# Antibody mutations at a mixed polar and nonpolar site on 7,8-dihydroneopterin aldolase

This site on bacterial 7,8-dihydroneopterin aldolase places aromatic and aliphatic side chains beside charged and polar ones. A binder must cover the nonpolar surface while compensating the polar groups for the water it displaces. All structures and outcomes here are computed rather than measured, and real binding may differ.

Target sequence: MDIVFIKQLQVDTVIGVYDWEKSILQRLLLDLTLTTDNQRAAATDDIGLTLDYAVIAEKVTALITAQPIELIETVAERVAQMLLTDFATSKVEVTVSKPGAVAQALTVGVHIVRSANDIRPPRRSV

The binder is an antibody Fv with a heavy chain (HC) and a light chain (LC), each numbered sequentially.

Starting sequences: VH: QVQLQESGPGLVKPSETLSLTCTVSGFLLGNYGWHWVRQAPGKGLEWLGVIVANGTPYYNTPFTSRLTISVDTSKNQFSLKLSSVTAADTAVYYCARDDETGFGHWGQGTLVTVSS VL: EIVLTQSPDFQSVTPKEKVTITCRASQSVSTELHWYQQKPDQSPKLLIKHASTLESGIPSRFSGSGSGTDFTLTINSLEAEDAATYYCQQARYPPRTFGQGTKLEIK

In silico complex, binder last:
Amino acid sequence: MDIVFIKQLQVDTVIGVYDWEKSILQRLLLDLTLTTDNQRAAATDDIGLTLDYAVIAEKVTALITAQPIELIETVAERVAQMLLTDFATSKVEVTVSKPGAVAQALTVGVHIVRSANDIRPPRRSV
Amino acid sequence: QVQLQESGPGLVKPSETLSLTCTVSGFLLGNYGWHWVRQAPGKGLEWLGVIVANGTPYYNTPFTSRLTISVDTSKNQFSLKLSSVTAADTAVYYCARDDETGFGHWGQGTLVTVSS
Amino acid sequence: EIVLTQSPDFQSVTPKEKVTITCRASQSVSTELHWYQQKPDQSPKLLIKHASTLESGIPSRFSGSGSGTDFTLTINSLEAEDAATYYCQQARYPPRTFGQGTKLEIK
């Protein structure tokens, strides 16, 4: 199985639960891995048959910065859900790192793995 | 009861560094944002920046090259330094604490005049 | 940077009248909009938090409303002591920004 990946995508955003965090931008670092099949694109040298990492980076950045988010777990989940919905991938891995959040550590973060079967159902009126 | 008090020289020469200290009493610096705001004579309020609990500052964009905000936890104080001042930096300078993002506590303000 | 535009810049008002001041944001700030009162030679004083929450110790004649981009500060029955300059402030995205101010004077 082939992958398309982005490492250390830098996103400056409002993140965190504390009132003082709402006054600053903080840097998140994302590692993204999208499982795909690149054989057809490589055989014909056709970018239309592979994932466009520039578009992925742009959409991920826009999603995270669209509104303040409190938990990095929420960031990871929303990014994974958007990637599985908007791109031709069957499986994604998302790591969201918040460097400097714990003074004793270089970084802290969350790592999730989601597949097409893990997509959260649309909200329903029940 | 939280009280904030600005102190520092009221007169600064052009091209020098403006330096102010905010002394906090009645509360430890802790888990709050500690802000500097200024107001030129007859003008509105301008947010300069904030320093947070771990000593990390964040500055308003026009000031990123000239502004330093720092904290001294042993004295329960936070400070402002603005380098390379001009007459445009003449203002009343306020320190403030945010409370649920609103500025509920302000110092009395100190006028700093930039003049030769 | 989010620009806040207040209206009017200045208003001369009669005691007991209802006064309305508006604040328009250049993009949505949700309810993260605060109102301050500043009397001459004094520090600003927080009146309203989060668009509509009255700060402790503020008279009930003051109220705030709005969300998104359009906000209103209302003084239901103006008192002479309410002569001041009023500022809105957004707190949703840094940098923190203030409106240009609205000065109220007593006729």

Each candidate is made from, and compared with, the best design so far, called the template. Binder residues carry an HC or LC label.

## 1. HC position 58

Y to Q at position 58 of the HC lowers predicted affinity. In the template, this CDR-H2 tyrosine lies against target I24 and L25, whereas the candidate cannot be placed reliably. A flexible, polar glutamine is probably a poor substitute for a ring against these aliphatic side chains.

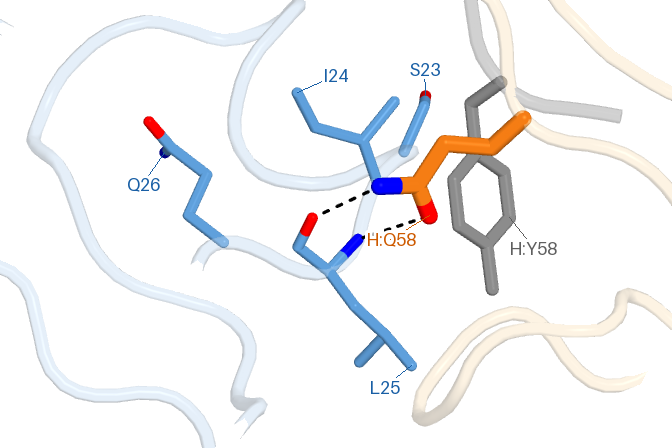
Y (gray) to Q (orange) at HC position 58, with target S23, I24, L25 and Q26 in blue. Throughout, dashed lines are the polar contacts of just the one model drawn; the text follows the consensus of the predictions, so the two can differ.

## 2. HC position 101

With T to S at position 101 of the HC, affinity is estimated to be lower than the template's. The CDR-H3 threonine rests against target K22, and the serine candidate has no dependable binding geometry. Serine keeps the hydroxyl, which suggests that the missing methyl group matters for packing or loop shape.

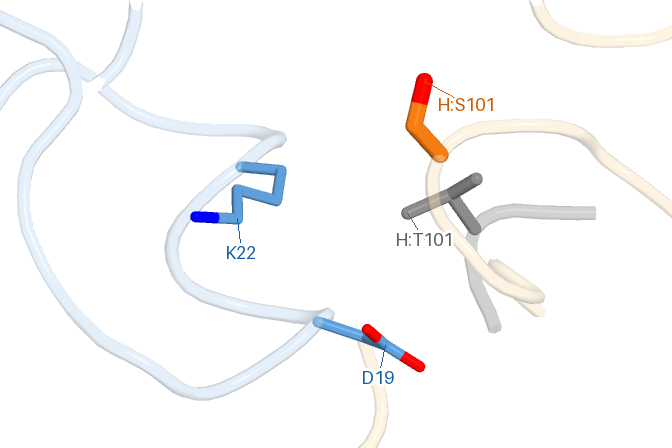
T to S at HC position 101, with target D19 and K22.

## 3. HC position 31

For N to M at position 31 of the HC, the computed change in binding is a decrease. The CDR-H1 asparagine only grazes target W20, and the placement of the methionine candidate is uncertain. So marginal a contact does not explain the loss.

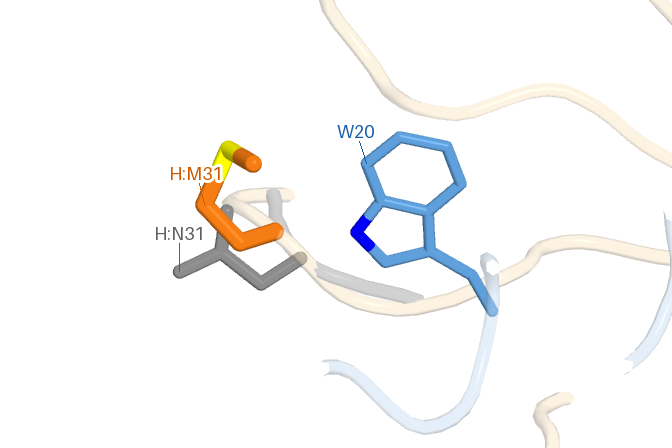
N to M at HC position 31, with target W20.

## 4. HC position 53

A to P at position 53 of the HC is predicted to benefit binding. Alanine makes no consistent target contact, but proline sits against target W20, although HC Y58 loses its contact with target L25. The proline ring plausibly offers the indole a nonpolar surface while stiffening CDR-H2. This candidate becomes the template.

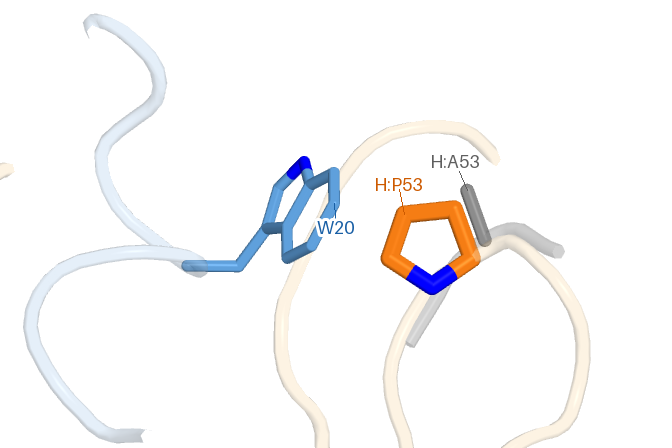
A to P at HC position 53, with target W20.

## 5. HC position 32

The HC is modified by Y to D at position 32, and modelled affinity rises. Both residues merely brush target W20, and the contact changes lie in CDR-H3. HC D98 now meets target D19 and W20 and hydrogen bonds to the W20 backbone. Meanwhile, a hydrogen bond from the HC E100 backbone to target D19 disappears, as does the packing of HC T101 against target K22. The benefit therefore seems indirect, perhaps because CDR-H3 settles differently beside a smaller residue. The mutation is carried forward with HC P53.

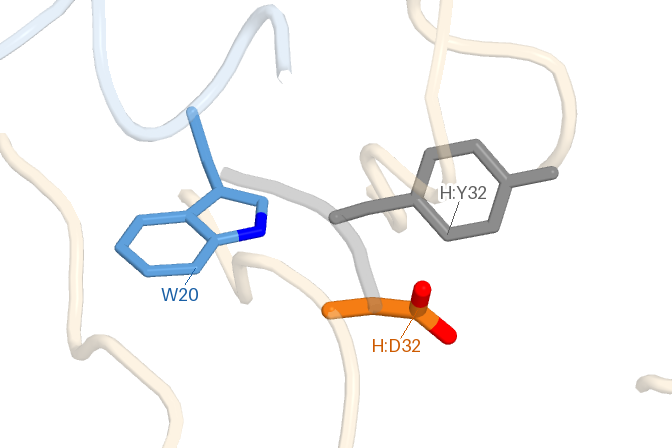
Y to D at HC position 32, with target W20.

## 6. HC position 33

G to D at position 33 of the HC is expected to lower affinity sharply. Glycine lies just within reach of target W20, and no credible complex emerges with aspartate. There may be too little room here for a side chain, particularly a charged one that needs solvation.

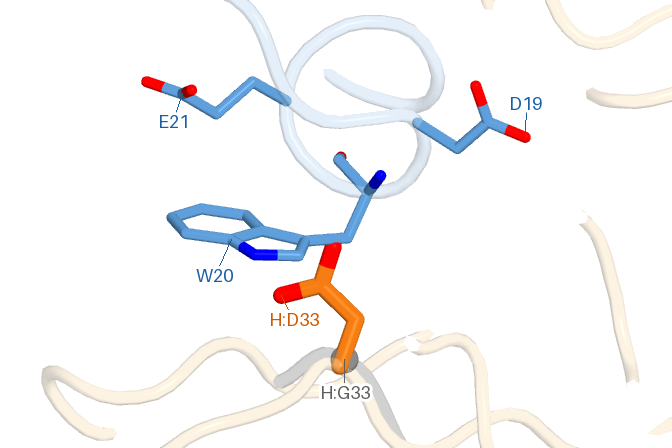
G to D at HC position 33, with the candidate overlaid on the template's pose beside target D19, W20 and E21.

## 7. HC position 101

T to N at position 101 of the HC registers a drop in predicted affinity. Threonine in the current template lightly contacts target D19, and asparagine skims both D19 and K22. Hydrogen bonds form from the HC E100 backbone to target D19 and from LC Y93 to the target A66 backbone. However, HC D98 loses its hydrogen bond to target W20 and its contact with the like-charged target D19. Since serine also fares worse, threonine's branched shape may help organize the loop.

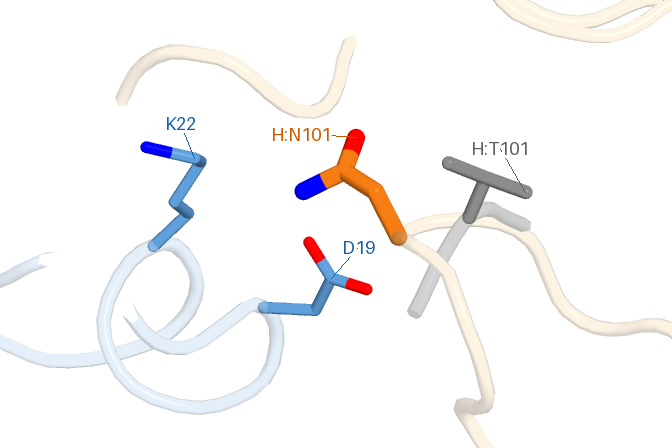
T to N at HC position 101, with the template overlaid on the candidate's pose beside target D19 and K22.

## 8. LC position 94

The affinity of the candidate with P to M at position 94 of the LC is estimated to be far below the template's. This CDR-L3 proline nestles among target V14, S23, I24 and L25, while methionine leaves the binding arrangement unresolved. Nonpolar character alone appears insufficient, and the compact ring or its backbone constraint probably matters.

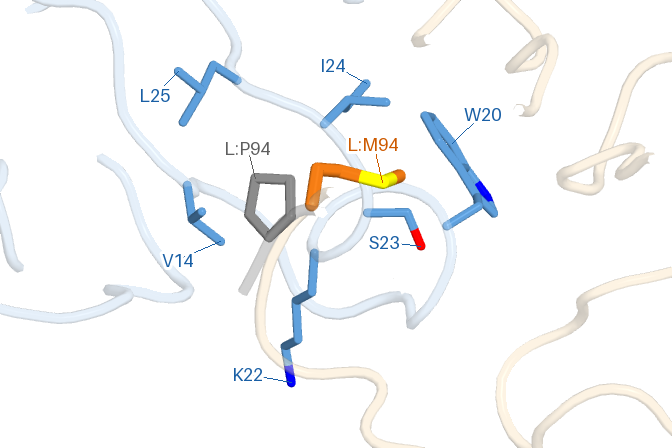
P to M at LC position 94, with the candidate overlaid on the template's pose near target V14, S23, I24 and L25.

## 9. HC position 99

D to T at position 99 of the HC produces essentially no change in computed binding. Aspartate has only glancing contact with target Y18 and W20, and threonine adds an equally faint one with target D19. The charge here seems to contribute little, and the template keeps its aspartate.

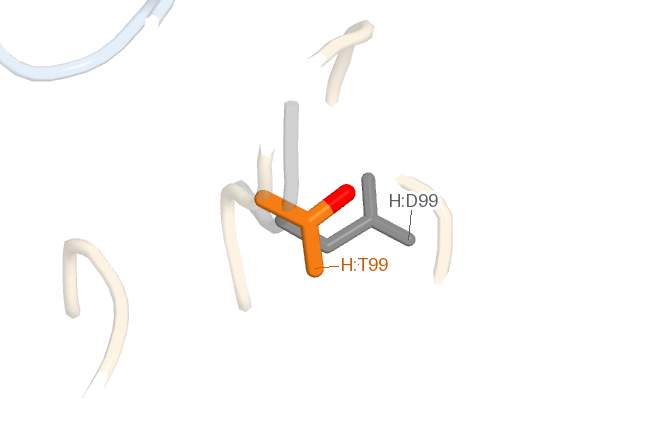
D to T at HC position 99, with no target residue near enough to be drawn.

## 10. HC position 100

E to F at position 100 of the HC is predicted to be detrimental to binding. Both residues lie against target Y18 and form a backbone-to-backbone hydrogen bond with target D19. LC R96 even gains a hydrogen bond to the target D19 backbone, so the contacts do not account for the decline.

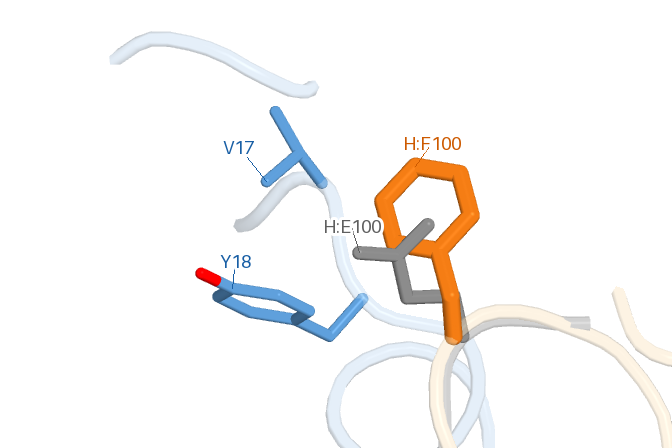
E to F at HC position 100, with target V17 and Y18.

## 11. LC position 94

When the LC carries P to A at position 94, modelled affinity falls steeply. Proline's contacts with target V14, S23, I24 and L25 give way to a poorly defined complex. Because alanine is small, excess bulk cannot explain both this result and that of methionine, which points to the loss of the ring.

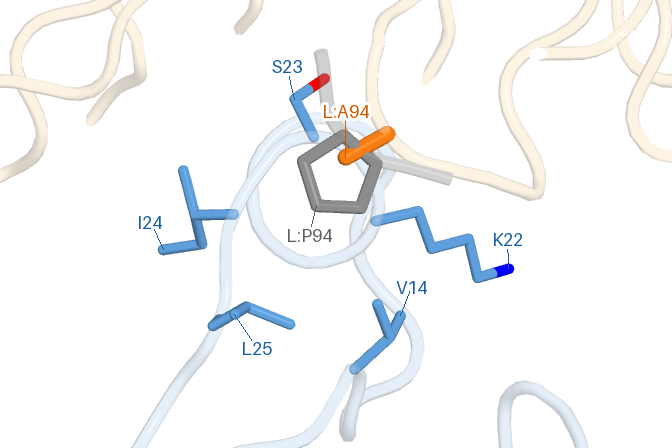
P to A at LC position 94, with target V14, K22, S23, I24 and L25.

## 12. LC position 96

R to H at position 96 of the LC is expected to reduce affinity greatly. Arginine forms a salt bridge with target D19 and a hydrogen bond to target S23. Histidine keeps the bond to S23 and presses against that residue, but the salt bridge is gone. HC D98 also loses its packing with target D19 and W20 and its bond to the W20 backbone. New LC Y93 contacts with target A66 and Q67 do not compensate. Shorter and mostly neutral, histidine probably cannot pair with the target carboxylate as arginine does.

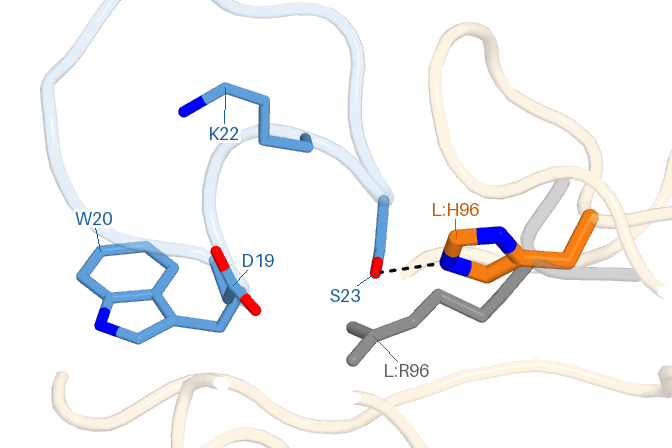
R to H at LC position 96, with target D19, W20, K22 and S23.

## 13. LC position 94

P to G at position 94 of the LC brings a large drop in predicted affinity. Glycine has no side chain to replace proline against target V14, S23, I24 and L25, and the candidate's orientation is uncertain. Long, small and absent side chains all fare badly, consistent with a need for proline's shape and rigidity.

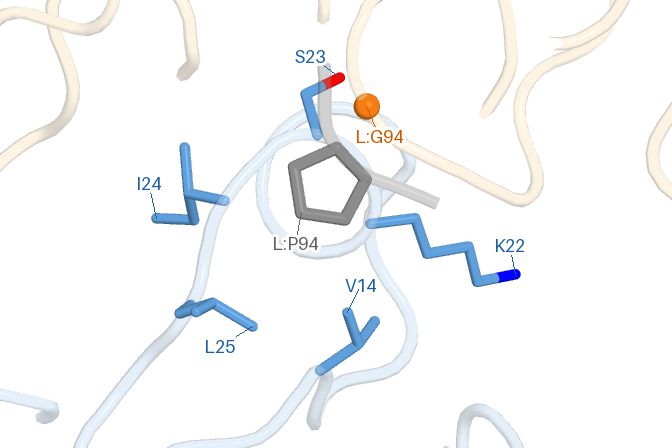
P to G at LC position 94, with target V14, K22, S23, I24 and L25.

## 14. LC position 32

With E to N at position 32 of the LC, affinity is estimated to be higher than the template's. The CDR-L1 glutamate forms a salt bridge with target K22 but also sits near the acidic target residues D19 and E70. Asparagine retains only a light contact with K22, and LC R96 gains packing against target D19. Relief of charge repulsion apparently outweighs the lost salt bridge. The mutation joins the template.

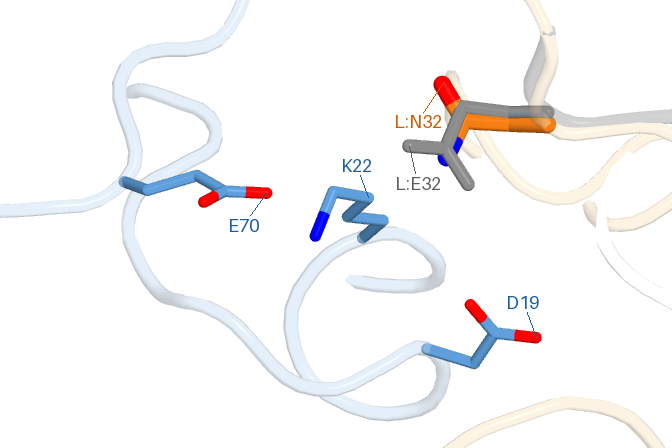
E to N at LC position 32, with target D19, K22 and E70.

## 15. HC position 100

For E to W at position 100 of the HC, computed binding decreases. Tryptophan preserves the contact with target Y18 but loses the backbone hydrogen bond with target D19. Packing is also lost between HC V52 and target I24, and between LC R96 and target D19. Together with the phenylalanine result, this suggests that aromatic bulk or removal of the charge is unfavorable here. The template keeps its glutamate.

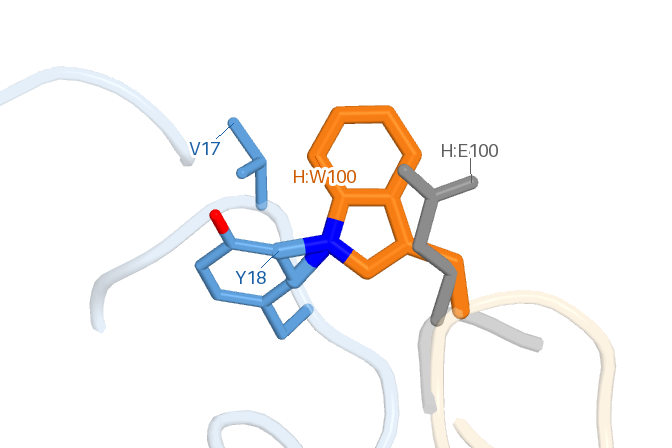
E to W at HC position 100, with target V17 and Y18.

## The resulting design

The best design combines A to P at HC position 53, Y to D at HC position 32 and E to N at LC position 32. It is predicted to bind far better than the starting design, with moderate confidence in the modelled interface.

Final sequences: VH: QVQLQESGPGLVKPSETLSLTCTVSGFLLGNDGWHWVRQAPGKGLEWLGVIVPNGTPYYNTPFTSRLTISVDTSKNQFSLKLSSVTAADTAVYYCARDDETGFGHWGQGTLVTVSS VL: EIVLTQSPDFQSVTPKEKVTITCRASQSVSTNLHWYQQKPDQSPKLLIKHASTLESGIPSRFSGSGSGTDFTLTINSLEAEDAATYYCQQARYPPRTFGQGTKLEIK

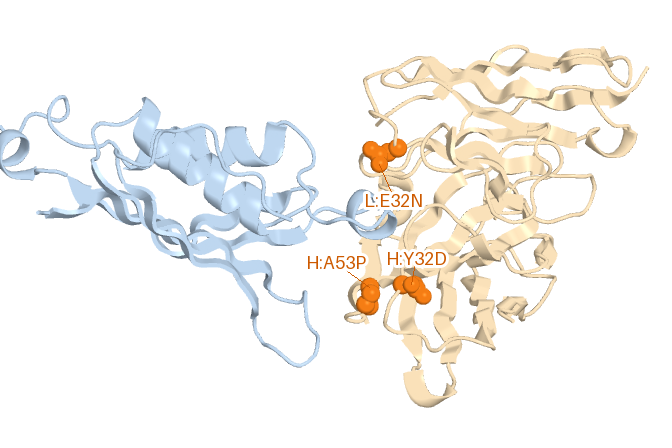
The final complex, with the target in pale blue, the binder in pale orange and the side chains that differ from the start as orange spheres.

## What the target wants from a binder

The predictions favor closely fitting, largely nonpolar side chains over the target's hydrophobic surface. LC P94 covers target V14, I24 and L25, HC V52 and P53 meet target W20, and HC V52 and Y58 lie against target I24. LC R92 and Y93 extend the interface to target P68, although no mutation tests them.

Around target D19, the predictions favor a long cation at LC position 96 and a neutral amide over an acid at LC position 32. LC H34 and the backbones of HC E100 and G102 add hydrogen bonds to this aspartate. A nearby acid can be accommodated, as with HC D98, which bonds to the target W20 backbone. In the supporting HC positions, the preferred residues among those compared are N31, D32, G33, E100 and T101, while position 99 accepts either aspartate or threonine.

Large aromatics at HC position 100 are disfavored. The changes most worth avoiding, given their large predicted costs, are replacing LC P94, giving up the LC R96 salt bridge and putting aspartate in place of HC G33.